Interviewer: What surface of the target does this binder cover?

Designer: The binder, a nanobody, covers a patch of strands and loops on a bacterial MmcQ-like protein, where aromatic residues, prolines and methionines lie alongside lysines. All structures and outcomes here are a prediction model's plausible guesses, not measurements.

Interviewer: The target sequence is: MNIEEYREYCINKKGVTESFPFGKLPDVLVFKVLGKMFTATDISSFKAISVKCNPDDVDILRETYAAVQPPSYMSKKHWNKIIIDHSIPDILIKQWIDDSYDLVVKKLPVRERNKLKES

The starting nanobody is: QVQLVESGGGLVQAGGSLRLSCAASGFTFDDYLMAWFRRAPGKEREFVAAISSDGGSTFYTDSVKGRFTISRDHAKNTVSLQMNSLRPEDTAVYYCATADFEEEKYYWGQGTRVTVSA

A model of the two together, with the target as the first chain:
């Protein structure tokens, strides 16, 4: 997976916007669904992505996959960093992006979630 | 409430060194990225350096690479900026910052003034 594929996969999900919350230094690109972050990367290097994860699964994934590590910018309890080193198949990375998106959407107020159904 | 208190600013000659310190309270220090920004007279605030929550990754703006070193002390809840080989263009008010990545909010200290004389 390269940065263009990652960006297209994220931005094509319903209700998703992109931003740079630290400006361009550091070059962290963030994707949000209705204003809530679900994935991020350093756009300049694209060596890893971060995704939100169920707290019950965070440590299991780190123990299962060498490329899954604690994040550098977020809660270690709710987020994992996925190293883009070709050891993780693209279909599984996409699944983890989807899981993160769904976790964030599930926590939105019902009124906000309904906006996604209307688009 | 998040509180960030900078110290260690002052007047120094070009080529000299200063060490800035930032005491942090009111949040789980160990979970957050820490950063230094600066504002030179007549300019906008600019990024200087950042350090990841575990201290494993550091980031620097190009103009300070090799001269400045960011570090953090999890036992004391402090972040530091060692500034070596200072130049007059490093003259600024230096701000400690942390970011709530999910809420896209920066939290700022009051700043400490650094003046580098020729």
């Amino acid at each position: 997976m390269n940065i263009e594929e990652y960006r297209e996969y994220c931005i094509n999900k319903k209700g998703v916007t992109e931003s740079f919350p630290f400006g361009k230094l550091p070059d962290v690109l963030v994707f949000k669904v209705l204003g809530k972050m679900f994935t991020a990367t350093d756009i300049s290097s694209f060596k890893a992505i971060s995704v939100k994860c169920n707290p019950d699964d965070v440590d299991i994934l780190r123990e299962t996959y060498a490329a899954v590590q604690p994040p550098s910018y977020m809660s270690k309890k709710h987020w994992n960093k996925i190293i883009i080193d070709h050891s993780i198949p693209d279909i599984l990375i996409k699944q983890w992006i989807d899981d993160s998106y769904d976790l964030v959407v599930k926590k939105l107020p019902v009124r906000e979630r309904n906006k996604l159904k209307e688009s | 409430q998040v509180q960030l208190v900078e110290s260690g600013g002052g007047l120094v000659q070009a080529g000299g060194s200063l060490r800035l310190s930032c005491a942090a309270s009111g949040f789980t220090f160990d979970d957050y990225l820490m950063a230094w920004f600066r504002r030179a007279p007549g300019k906008e605030r600019e990024f200087v350096a950042a350090i990841s929550s575990d201290g494993g990754s550091t980031f620097y703006t190009d103009s300070v690479k090799g001269r400045f070193t960011i570090s953090r002390d999890h036992a004391k809840n402090t972040v530091s900026l060692q500034m070596n080989s200072l130049r007059p263009e490093d003259t600024a008010v230096y701000y400690c910052a942390t970011a709530d990545f999910e809420e896209e909010k920066y939290y700022w200290g009051q700043g400490t003034r650094v003046t580098v004389s020729a």

With residues numbered sequentially along each chain, not by an antibody scheme, what does the binder edit F59→I do?

Designer: It ranks lower than the start. F59, in CDR2, rests against target Y73, and with isoleucine the model cannot place the binder confidently. The contact between aromatic rings may be what is missed.

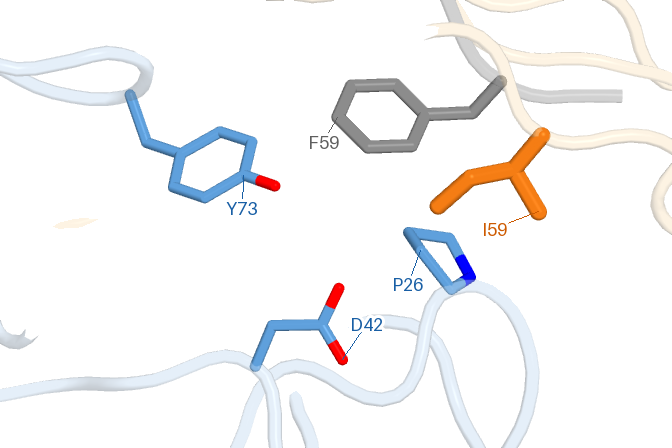
F59→I near target P26, D42 and Y73, with the old side chain gray, the new one orange and target residues blue. In every panel, a dashed line is a polar contact in that particular model; the text counts only contacts that most of the models share.

Interviewer: What about S52→H, also in CDR2?

Designer: Predicted binding is unchanged, so serine stays. Serine touches target S72, and the larger histidine reaches Y73 as well. Binder D31 gains a salt bridge to target K76, but binder F59 leaves target Y73 and binder E104 loses its hydrogen bond to target S19. The gains and losses may cancel.

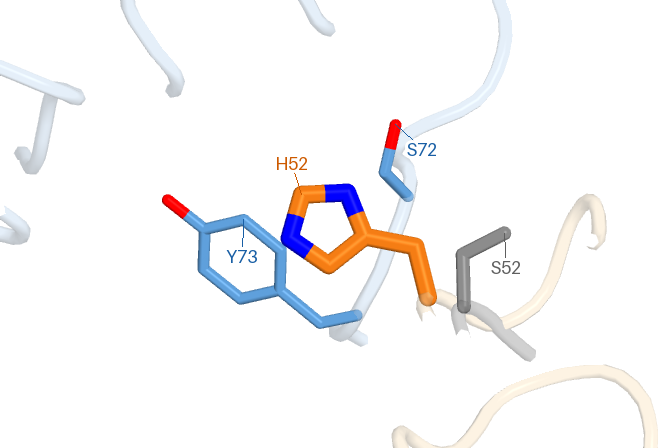
S52→H beside target S72 and Y73.

Interviewer: How does E102→R fare in CDR3?

Designer: Predicted binding is reduced. The glutamate forms a salt bridge with target K52, and both lies against and hydrogen-bonds to target W79. Arginine yields no reliable pose, plausibly because it brings a positive charge up to the lysine.

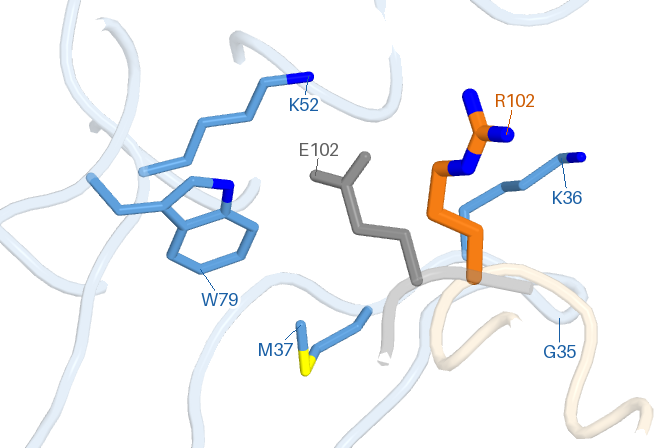
E102→R among target G35, K36, M37, K52 and W79.

Interviewer: And F59→L?

Designer: That edit is predicted to be harmful. The ring that met target Y73 is gone, and the binder's placement becomes uncertain. Leucine and isoleucine are both hydrophobic, so that property alone seems insufficient here.

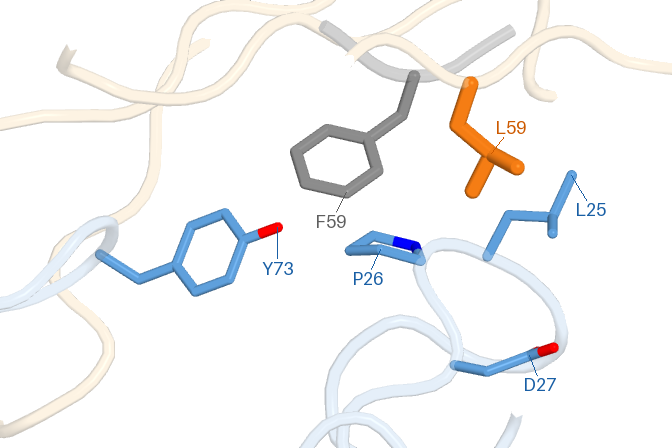
F59→L with target L25, P26, D27 and Y73.

Interviewer: What happens with Y106→E?

Designer: Predicted affinity is lower. Y106, in CDR3, leans on target F22, whereas the variant has no dependable pose. A charged carboxylate is probably a poor partner for that nonpolar ring.

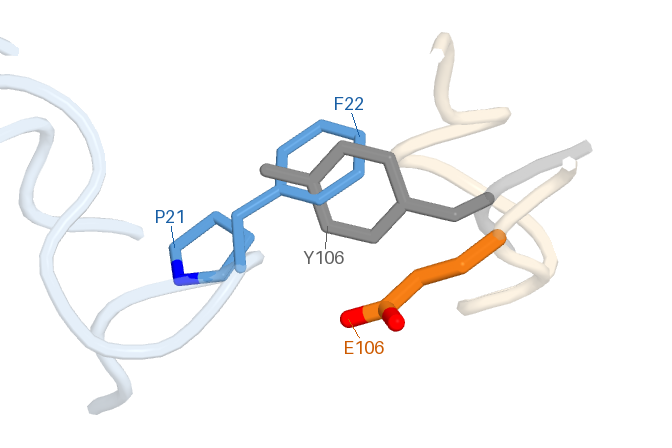
Y106→E next to target P21 and F22.

Interviewer: What does the trial of E102→L show?

Designer: It ranks below the start, without a trustworthy pose. Leucine could in principle lie against target W79, but it can neither hydrogen-bond to that side chain nor pair with the charge of target K52.

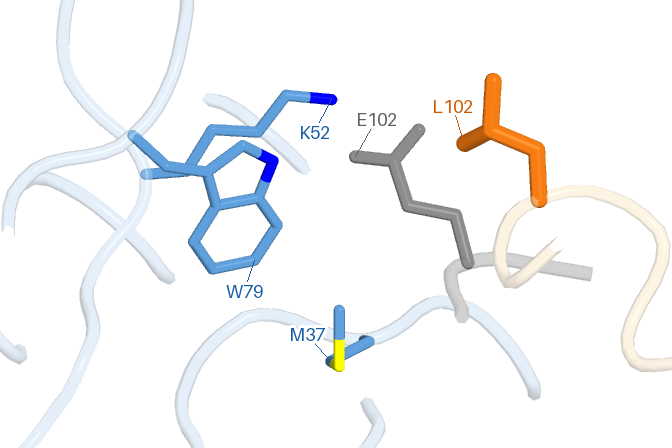
E102→L laid onto the earlier design's pose, with target M37, K52 and W79.

Interviewer: And an aromatic ring there, E102→F?

Designer: By the model, it is less likely to bind. No convincing arrangement emerges, which suggests that a ring near target W79 cannot repay the loss of glutamate's salt bridge and hydrogen bond.

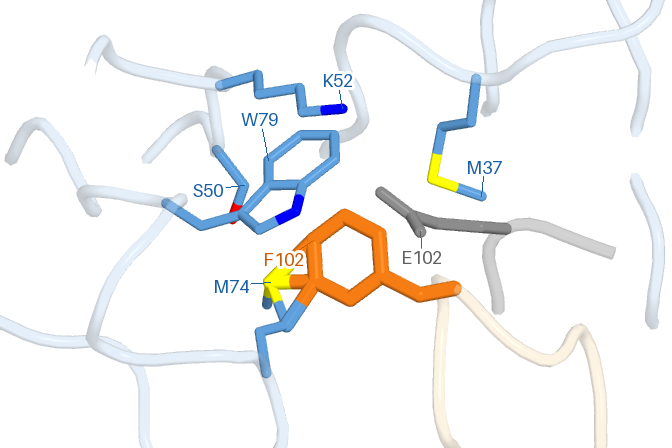
E102→F amid target M37, S50, K52, M74 and W79.

Interviewer: What about its neighbor, with F101→N?

Designer: Predicted binding is reduced. F101, in CDR3, sits in a hydrophobic cluster of target F22, V28, M37 and Y73. Asparagine leaves the pose unresolved, probably because a small polar amide is costly to bury among those residues.

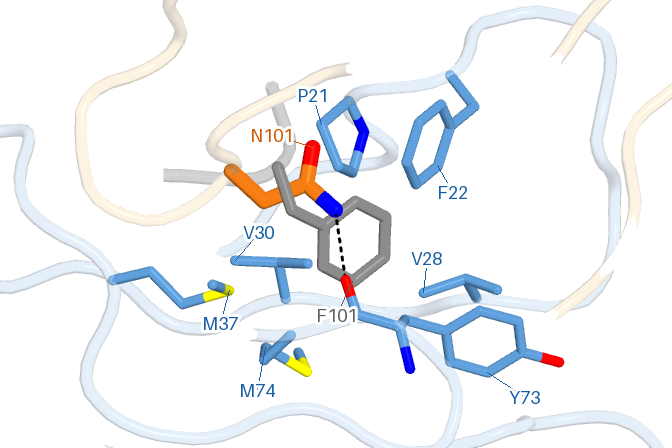
F101→N with target P21, F22, V28, V30, M37, Y73 and M74.

Interviewer: How does F101→I compare?

Designer: It ranks far higher and becomes the best design so far. Isoleucine keeps the contacts with target F22, M37 and Y73, and exchanges V28 for P21. Its compact, branched shape may let the binder settle differently, since contacts shift elsewhere too. Binder D31 gains a backbone hydrogen bond with target M74 and a salt bridge with K76, and binder F59 moves from target Y73 to P26. Binder L33 and S52 lose their packing against target Y73 and S72, respectively.

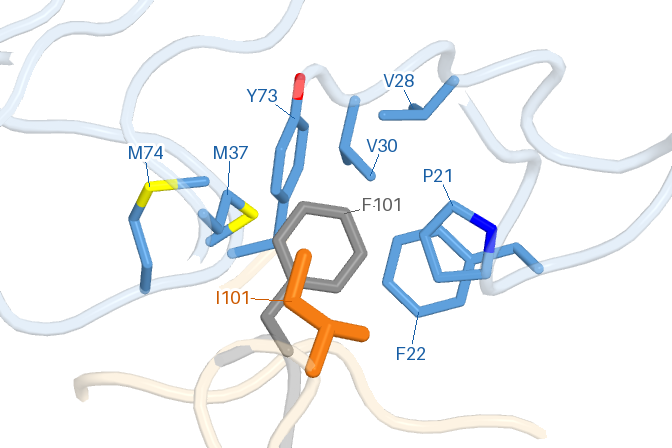
F101→I with target P21, F22, V28, V30, M37, Y73 and M74.

Interviewer: With I101 carried forward, what does D30→W do?

Designer: It lowers predicted affinity. D30, in CDR1, hydrogen-bonds through its backbone to target K76, which tryptophan only grazes. Target Y73 also regains binder L33 but loses I101. The bulky ring seems to disturb the fit while adding little of its own.

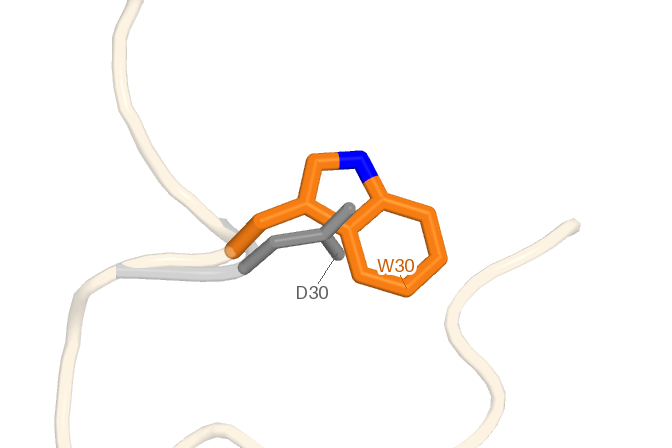
D30→W, with no target residue close enough to be drawn.

Interviewer: What comes of S52→K in the binder?

Designer: It ranks far lower than the best design so far. Serine now only brushes target S72, while lysine forms a salt bridge with target D42 and lies against Y73. CDR3 gains packing around target P21 and F22. However, binder D30 and Y106 lose their hydrogen bonds to target K76 and P21, and binder D31 parts from target S75. These exchanges do not readily explain so large a drop.

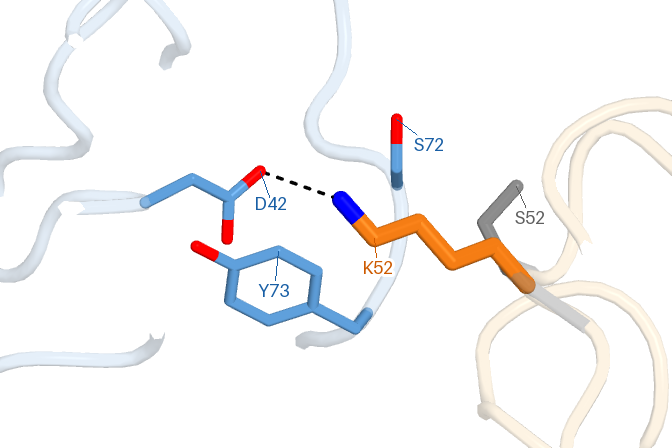
S52→K near target D42, S72 and Y73.

Interviewer: And D31→Q in CDR1?

Designer: Predicted binding is sharply reduced. Aspartate makes a backbone hydrogen bond with target M74, touches S75 and pairs with the charge of K76. With the longer, neutral glutamine, the model finds no secure placement, so the charge or the short reach probably matters.

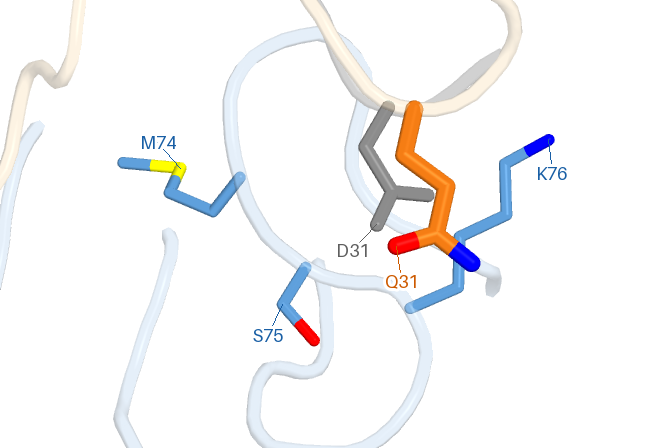
D31→Q alongside target M74, S75 and K76.

Interviewer: What is the outcome of E102→I?

Designer: It is predicted to be very harmful. In this design glutamate nestles against target M37 and W79, keeping its bonds to target K52 and W79. Isoleucine leaves the pose in doubt, again suggesting that hydrophobic bulk cannot replace those polar interactions.

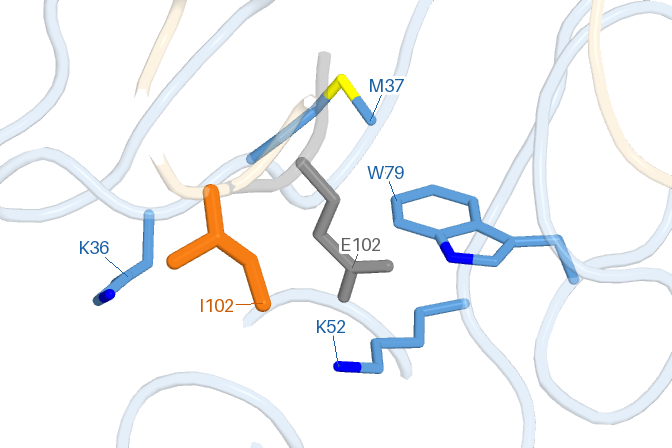
E102→I laid onto the earlier design's pose, with target K36, M37, K52 and W79.

Interviewer: How about A50→F in CDR2?

Designer: The model makes it much less likely to bind. Alanine just skims target P26, and the phenylalanine variant cannot be placed with confidence. There may simply be no room for a ring.

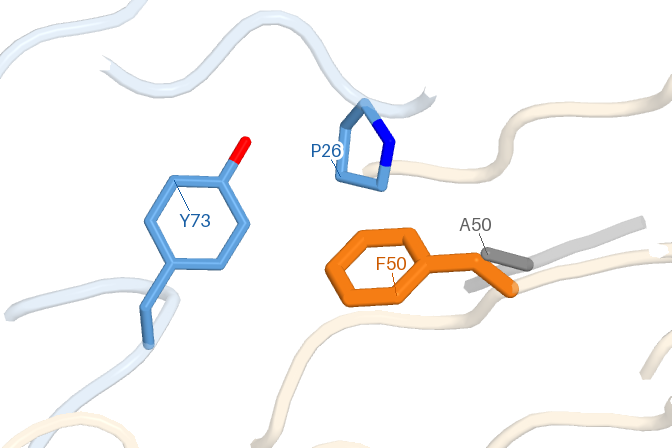
A50→F close to target P26 and Y73.

Interviewer: What does S52→I do?

Designer: Predicted binding is improved, and the edit joins I101 in the best design so far. Isoleucine turns serine's glancing touch on target S72 into real packing. Binder D31 adds a hydrogen bond to the backbone of target K76 and presses against that residue, while binder Y32 meets target M74. A compact nonpolar group may fill the gap and steady CDR1, without extending to target Y73 as histidine and lysine do.

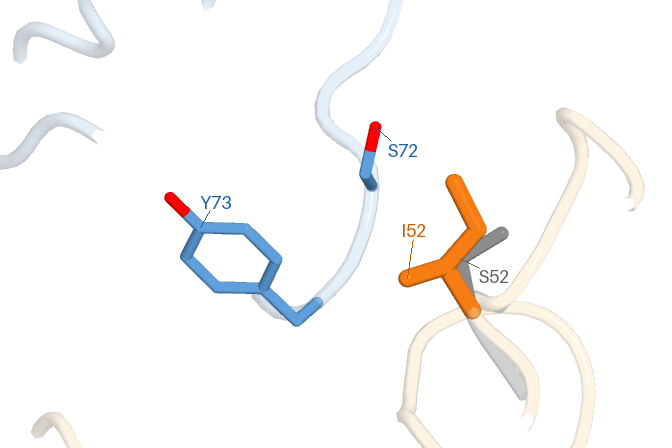
S52→I beside target S72 and Y73.

Interviewer: On that design, what about D54→G?

Designer: Predicted affinity is much lower. D54, in CDR2, hardly meets target S72, and glycine makes no lasting contact. Binder A99 gains target F22, but binder Y32 loses target M74 and binder S53 loses its hydrogen bond to target K76. The effect may be indirect, with flexible glycine loosening the loop.

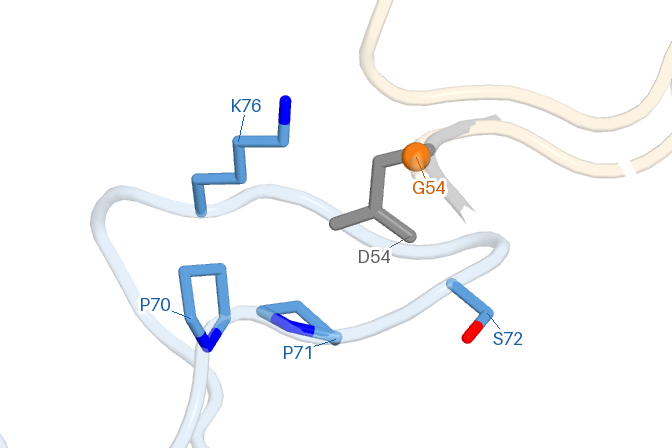
D54→G near target P70, P71, S72 and K76.

Interviewer: And E104→Q in CDR3?

Designer: It is predicted to be harmless, but brings no advantage, so glutamate stays. The salt bridge to target K32 gives way to hydrogen bonds with that lysine and the backbone of target G35, which apparently compensate for the missing charge.

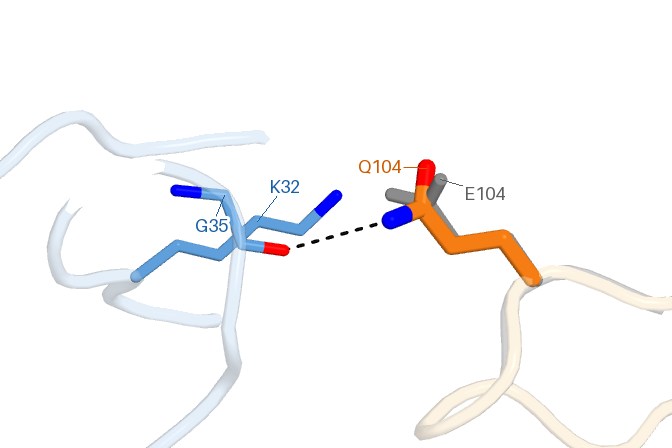
E104→Q with target K32 and G35.

Interviewer: What happens with I101→L?

Designer: It ranks far lower. Isoleucine fits among target P21, F22, M37 and Y73, whereas leucine gives no credible pose. The two are isomers, so the position of the branch probably matters more than size or oiliness.

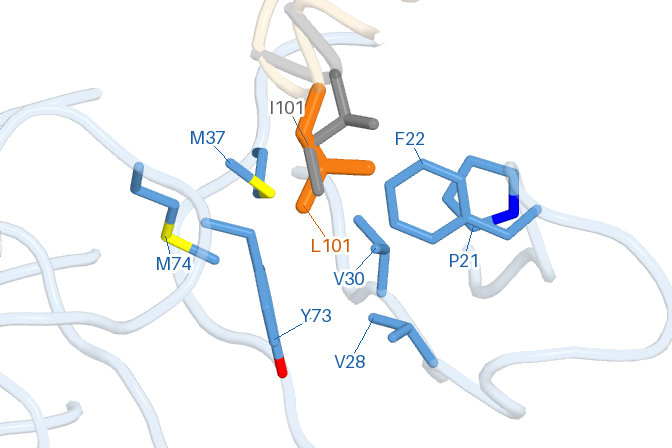
I101→L with target P21, F22, V28, V30, M37, Y73 and M74.

Interviewer: Which design is best overall?

Designer: The one carrying F101→I and S52→I. It ranks far higher than the start, though its interface is predicted with only moderate confidence.

Its sequence is: QVQLVESGGGLVQAGGSLRLSCAASGFTFDDYLMAWFRRAPGKEREFVAAIISDGGSTFYTDSVKGRFTISRDHAKNTVSLQMNSLRPEDTAVYYCATADIEEEKYYWGQGTRVTVSA

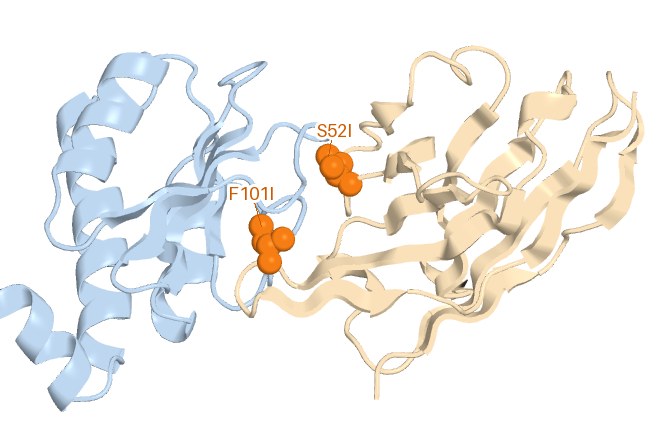
The whole final complex, with the target pale blue, the binder pale orange and the side chains changed by F101→I and S52→I as orange spheres.

Interviewer: So what does this target want from a binder?

Designer: The predictions favor a closely fitted hydrophobic center with polar partners for the surrounding lysines. At binder position 101, facing target P21, F22, M37 and Y73, they prefer isoleucine to phenylalanine, leucine or asparagine. They also favor isoleucine at binder position 52, against target S72.

Around that center, they favor binder E102 for target K52 and W79, and binder D31 for target K76. Binder position 104 can meet target K32 with either glutamate or glutamine. The aromatic binder residues F59 and Y106 look worth keeping, although that evidence comes only from the starting design.

In the binder, the predictions argue against positive or hydrophobic side chains at 102, glutamine at 31, large rings at 30 and 50, and glycine at 54. They also disfavor lysine at 52, even though it makes a new salt bridge.